# Reading the interface of a minibinder against bovine mitochondrial thioredoxin

The target, mitochondrial thioredoxin from Bos taurus: TTFNIQDGPDFQDRVVNSETPVVVDFHAQWCGPCKILGPRLEKVVAKQHGKVVMAKVDIDDHTDLALEYEVSAVPTVLAMKNGDVVDKFVGIKDEDQLEAFLKKLIG

The starting binder, a helical protein of 91 residues: SPALRALIAFLEEVLAEAKKARTRAEFDALIARLNVALEEVLASGSSDLMRELLAAYIKVHEMRFKTRKQEYVKSPENRRKYDRIMGLDLR

Folding the sequences together gives this model.
């Protein structure tokens, strides 16, 4: 339920064209807070029993995606549904906040 | 609080250095210093300290990303992608 984006076509297929809502975790290897948020988000996503999937995007590997979605700081999480960004946050959230964030996305 | 004042002074120093930074390596070194502070702030359990630290991370990240954009567009292929993304590509 969690995967790393390989390239633009991969993002198009697995995120933009996804029939399931997607949370997109923009991160980087140098980002300390990303190492806290990532596992926390993965845990909360796993609790949703497949109603949402998590895509991870390294902003150094995918500068064009960061530019396209206006991501200039990490961690940034986008909530995407039917190819559209429907919500966004920057920074760290706790599990309760993440559950609320996902609940809005899933409906 | 003395801890919050000390953190703010530290963060102001890091931000001042970030404004002078030019290379990825310089930004990575500054971020590594923030990562060390992150461990201390996590151990403290202080939400005030965390809020201040995260705000500084965002500022440093934005400065680093600005430099990354400048490097990205040096390639003609990447410049074309950048122009398309930004709506500067006519056709």
């Amino acid at each position: 339920t969690t995967f790393n984006i390989q390239d633009g076509p991969d993002f198009q297929d697995r995120v933009v064209n996804s029939e399931t809502p997607v949370v997109v975790d923009f991160h980087a290897q140098w980002c300390g807070p990303c190492k806290i948020l990532g596992p926390r988000l993965e845990k909360v996503v796993a609790k949703q029993h497949g109603k949402v999937v998590m895509a991870k995007v390294d902003i150094d590997d995918h500068t064009d995606l960061a530019l396209e979605y206006e991501v200039s700081a990490v961690p940034t999480v986008l909530a995407m549904k039917n190819g559209d960004v429907v919500d966004k946050f920057v920074g760290i959230k706790d599990e309760d906040q993440l559950e609320a964030f996902l609940k809005k996305l899933i409906g | 609080s003395p801890a919050l004042r000390a953190l703010i002074a530290f963060l102001e120093e890091v931000l001042a250095e970030a404004k002078k930074a030019r290379t990825r390596a310089e930004f990575d070194a500054l971020i590594a210093r923030l990562n060390v502070a992150l461990e201390e702030v996590l151990a403290s359990g202080s939400s005030d300290l965390m809020r201040e630290l995260l705000a500084a991370y965002i500022k440093v990240h934005e400065m680093r990303f600005k430099t990354r954009k400048q490097e990205y567009v040096k390639s003609p292929e990447n410049r074309r992608k950048y122009d398309r993304i930004m709506g500067l590509d006519l056709r």

The target site includes Trp30, Gly32 and Pro33, the loop from Val71 to Val74, the stretch from Val90 to Ile92, and a helix bearing Thr63, Asp64 and Leu67. None of these binders was made or assayed, so all structures and binding effects are predictions.

Each design makes replacements in the baseline, meaning the best binder so far, and is compared with it.

## Around target Thr63 and Ile92

The first design combines p.Asp28Trp with p.Arg68His and is predicted to be neutral, so the starting binder remains the baseline. Binder Trp28 lies against target Gln29 and Trp30, whereas the aspartate only grazes Trp30. Binder His68 keeps the arginine's hydrogen bond to target Thr63 and rests against that residue, but gives up the bond to the target Asp60 backbone. The gains and losses may cancel.

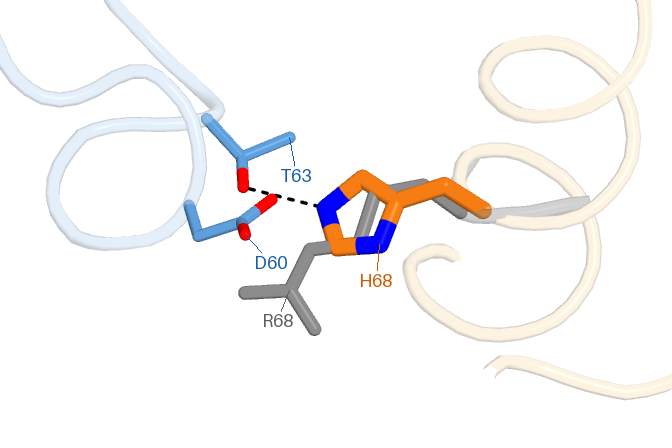
The p.Arg68His replacement beside target Asp60 and Thr63, with the old side chain gray, the new one orange and target residues blue. These views use one predicted model apiece and draw its polar contacts as dashes; only those that persist from model to model count as bonds in the text.

With p.Leu54Asp and p.Tyr72Trp, the design is expected to be a stronger binder and becomes the baseline. Binder Leu54 makes nonpolar contact with target Pro33 and Ile92; aspartate instead sits against Gly91 and hydrogen-bonds to the Ile92 backbone. Binder Trp72 covers target Thr63, Asp64 and Leu67 as tyrosine does, but with a broader ring system. The backbone bond, the larger ring or both could be responsible.

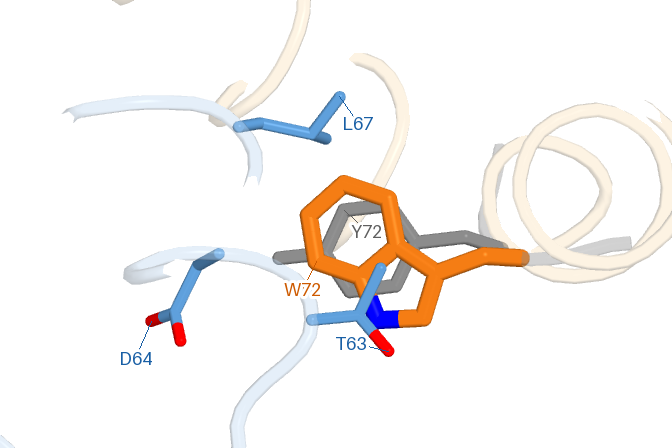
The p.Tyr72Trp replacement with target Thr63, Asp64 and Leu67.

Pairing p.Arg64Val with p.Lys69Tyr is predicted to be neutral, and neither is kept. Binder Val64 still touches target Trp30 but cannot form the arginine's salt bridge to Asp60. Binder Tyr69 retains the lysine's contact with target Leu67, reaches Thr63 and hydrogen-bonds to the backbone at Ala66, Leu67 and Val71. These additions may offset a loss, or neither replacement may matter much.

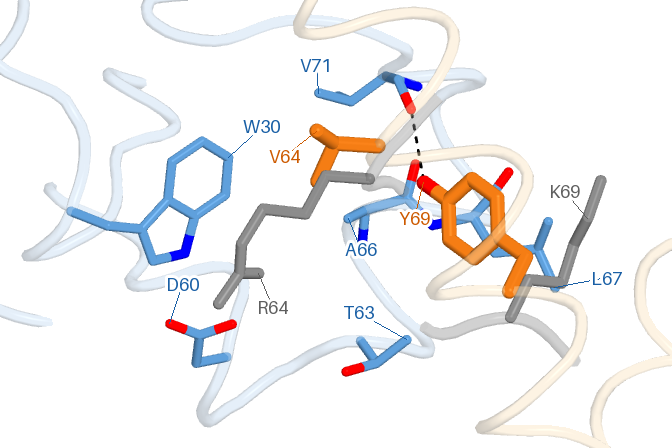
The p.Lys69Tyr and p.Arg64Val replacements among target Trp30, Asp60, Thr63, Ala66, Leu67 and Val71.

The design carrying p.Asp54Phe and p.Trp72Thr is expected to be a much weaker binder and is set aside. Binder Phe54 touches target Pro33, Gly91 and Ile92, but its ring cannot supply the hydrogen bond to the Ile92 backbone. Binder Thr72 reaches only target Thr63, letting go of Asp64 and Leu67. Either loss could explain the drop.

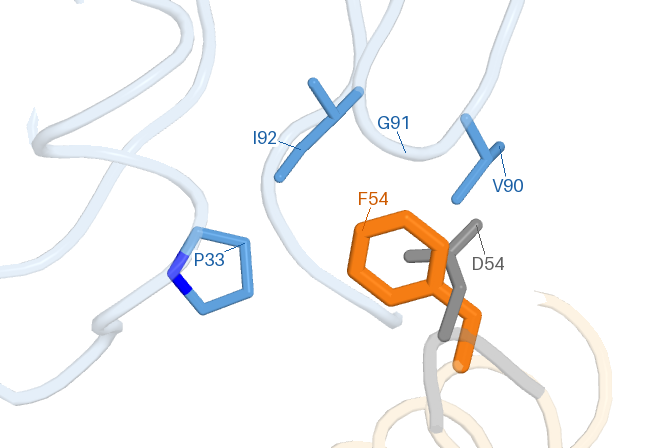
The p.Asp54Phe replacement near target Pro33, Val90, Gly91 and Ile92.

## The target surface at Gly32, Pro33 and Ile36

On its own, p.Leu42Asp is predicted to be neutral, so leucine stays. Both side chains touch target Ile36, suggesting that this position need not be hydrophobic. The salt bridge from binder Arg64 to target Asp60 also disappears without an evident net cost.

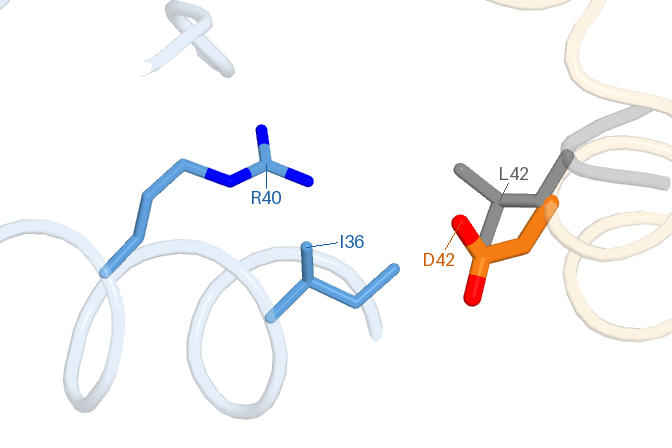
The p.Leu42Asp replacement beside target Ile36 and Arg40.

Together, p.Leu38Val and p.Arg64Val are predicted to be deleterious, and the baseline stands. Binder Leu38 spans target Gly32, Pro33 and Ile36, while the shorter valine reaches only Pro33. Binder Val64 again lacks the salt bridge, and binder Arg68 loses its hydrogen bonds to target Asp60 and Thr63. Since Val64 also appears in a neutral design, suspicion falls on position 38, although Tyr69 may compensate in that earlier pairing.

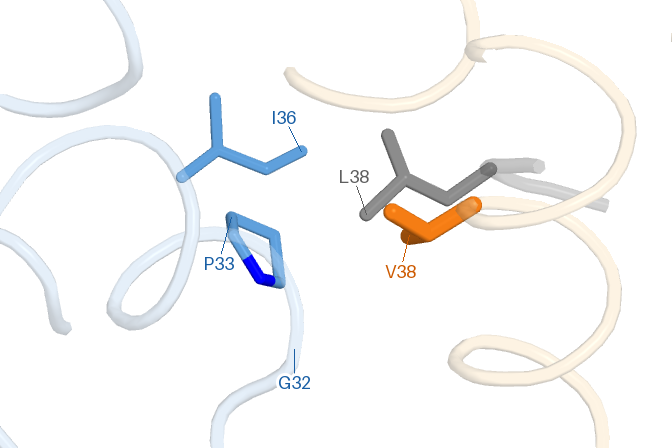
The p.Leu38Val replacement with target Gly32, Pro33 and Ile36.

Next, p.Tyr57Thr is predicted to be beneficial and joins the baseline. Binder Tyr57 leans on target Pro33, whereas threonine has no lasting contact with the target. Meanwhile, binder Asn35 regains a hydrogen bond to the target Trp30 backbone. Removing the bulky ring may let neighboring residues settle better, but position 57's own contacts do not explain the gain.

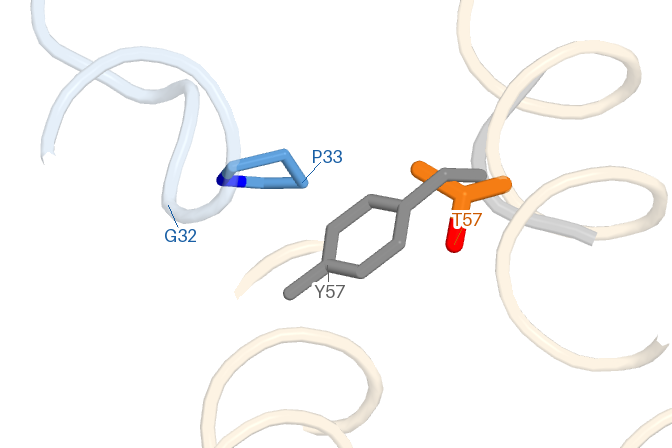
The p.Tyr57Thr replacement near target Gly32 and Pro33.

## Along the target helix bearing Leu67

Combining p.Trp72Gln and p.Ile85Met gives what is expected to be a weaker binder, so neither is retained. Binder Gln72 only brushes target Asp64, in place of the tryptophan's broad coverage. Binder Ile85 rests on target Asp64, Leu67 and Glu68, while methionine lies over Glu70 and Ser72 instead. Both positions withdraw from target Leu67, a plausible cause.

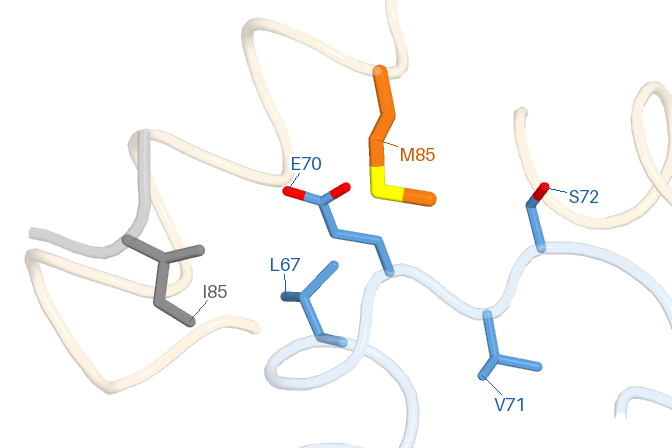
The p.Ile85Met replacement with target Leu67, Glu70, Val71 and Ser72, the old binder superimposed on the new pose.

The pair p.Asp54Gln and p.Trp72Tyr is predicted to be neutral, leaving the baseline unchanged. Like aspartate, binder Gln54 hydrogen-bonds to the target Ile92 backbone. Binder Tyr72 loses target Asp64 but still covers Thr63 and Leu67. This suggests that position 54 needs no negative charge and that position 72 accepts another large aromatic.

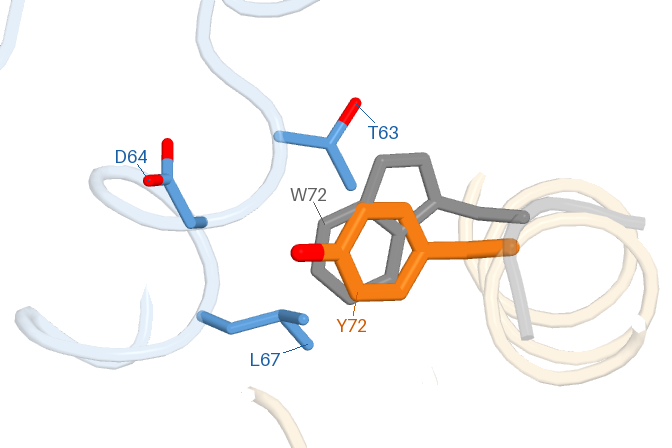
The p.Trp72Tyr replacement beside target Thr63, Asp64 and Leu67.

With p.Arg68His and p.Lys69Val, the design is expected to be a slightly stronger binder, and both are carried forward. Binder His68 trades the hydrogen bond to the target Asp60 backbone for close contact with Asp60 and Thr63, while still bonding to Thr63. Binder Val69 only skims target Thr63 and Leu67, loosening the lysine's hold on Leu67, and binder Phe65 now reaches target Ile59. His68 also appears in a neutral design, so it cannot simply take the credit.

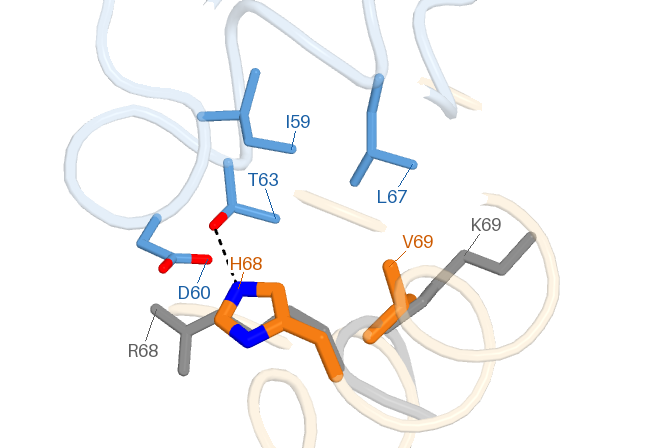
The p.Arg68His and p.Lys69Val replacements among target Ile59, Asp60, Thr63 and Leu67.

## Around target Trp30

The single replacement p.Ile31Phe is predicted to be slightly deleterious and is dropped. Either side chain lies against target Trp30. With phenylalanine, however, binder Asn35 and Asp54 lose their hydrogen bonds to the backbone of target Trp30 and Ile92, respectively. The larger side chain may nudge the binder out of its seat.

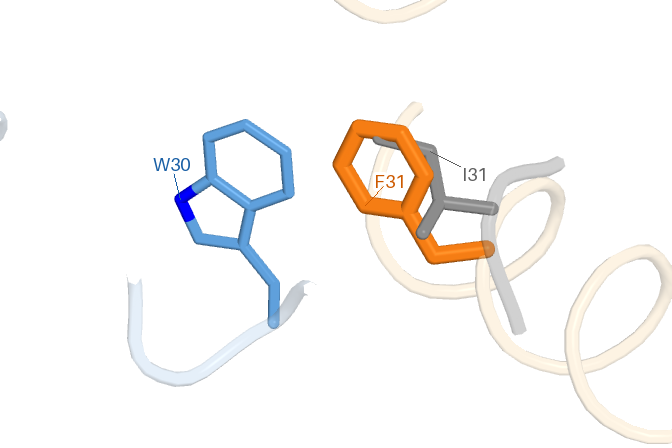
The p.Ile31Phe replacement next to target Trp30.

Introducing p.Asp54Tyr with p.His61Trp is predicted to be strongly deleterious, so the baseline holds. Binder Tyr54 touches target Pro33 and Ile92 without the aspartate's backbone bond. Binder His61 fits among target Trp30, Cys31, Ala73 and Val74 and hydrogen-bonds to the Val74 backbone; tryptophan adds contact with Pro33 and Pro75 but loses that bond. Extra bulk seems a poor substitute for well-placed polar groups, though the two effects cannot be separated.

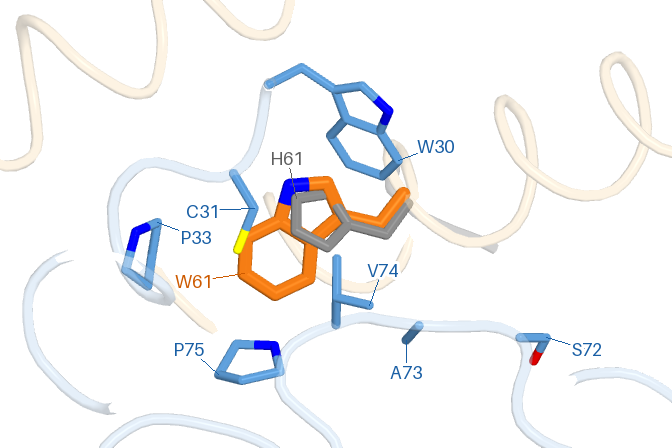
The p.His61Trp replacement amid target Trp30, Cys31, Pro33 and Ser72 through Pro75.

For p.Asn35Arg, the predicted effect is neutral, and asparagine stays. Binder Arg35 preserves the hydrogen bond to the target Trp30 backbone and touches Gly32 instead of bonding to it. A salt bridge also appears between binder Arg84 and target Glu68, without a net gain.

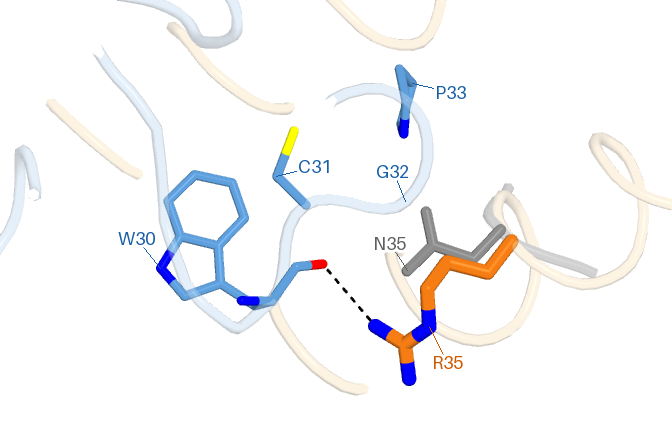
The p.Asn35Arg replacement with target Trp30, Cys31, Gly32 and Pro33.

## Target Ser72, Glu68 and the periphery

A design with p.Glu62Tyr and p.Ile85Asn is expected to be a weaker binder and is not kept. Binder Tyr62 maintains the glutamate's contact with target Ser72 and adds a hydrogen bond between their backbones. Binder Asn85 scarcely reaches target Asp64, Leu67 and Glu68, which isoleucine covers. Losing that nonpolar cover is the likelier cause, though it is not isolated.

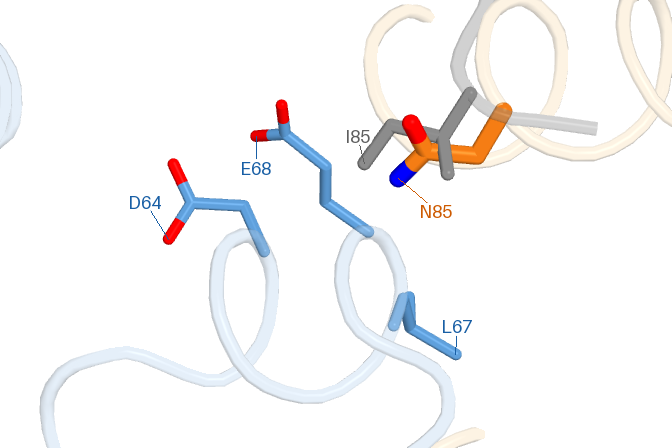
The p.Ile85Asn replacement near target Asp64, Leu67 and Glu68.

The combination of p.Ala55Glu and p.Ser75Asp is predicted to be neutral and is not adopted. Neither binder position has a persistent target contact before or after. Binder Asp54 loses its contact with target Gly91 and its bond to Ile92, a caution against treating that bond as indispensable.

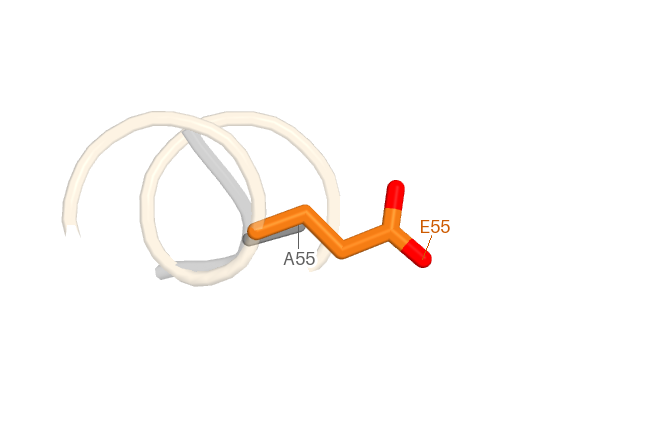
The p.Ala55Glu replacement, with no target residue near enough to draw.

## The whole interface

The best design overall carries p.Leu54Asp, p.Tyr57Thr, p.Arg68His, p.Lys69Val and p.Tyr72Trp, and is expected to be a much stronger binder than the starting one.

Its sequence: SPALRALIAFLEEVLAEAKKARTRAEFDALIARLNVALEEVLASGSSDLMRELDAATIKVHEMRFKTHVQEWVKSPENRRKYDRIMGLDLR

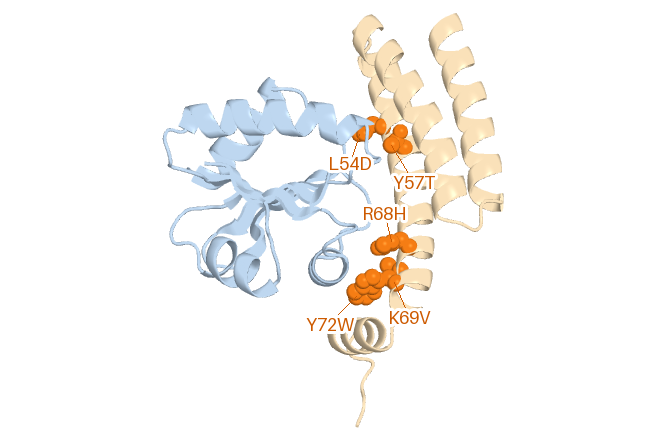
The final complex, with the target pale blue, the binder pale orange and side chains that differ from the start as orange spheres.

Near the target's exposed backbone, the predictions favor polar binder side chains: aspartate or glutamine at 54 for target Ile92, histidine at 61 for target Val74, and a donor such as asparagine or arginine at 35 for target Trp30. Over the target's Leu67 helix, they favor a large aromatic at binder position 72 and isoleucine at 85, alongside Phe65, which makes broad contact but is never varied. Beside target Pro33, they favor leucine at binder position 38 and threonine over tyrosine at 57. Binder His68 with Val69 adds a slight predicted advantage.

The predictions mildly disfavor phenylalanine at binder position 31. On evidence from paired replacements only, they also argue against aromatics at 54, tryptophan at 61, a shorter side chain at 38, and anything at 72 or 85 that retreats from target Leu67.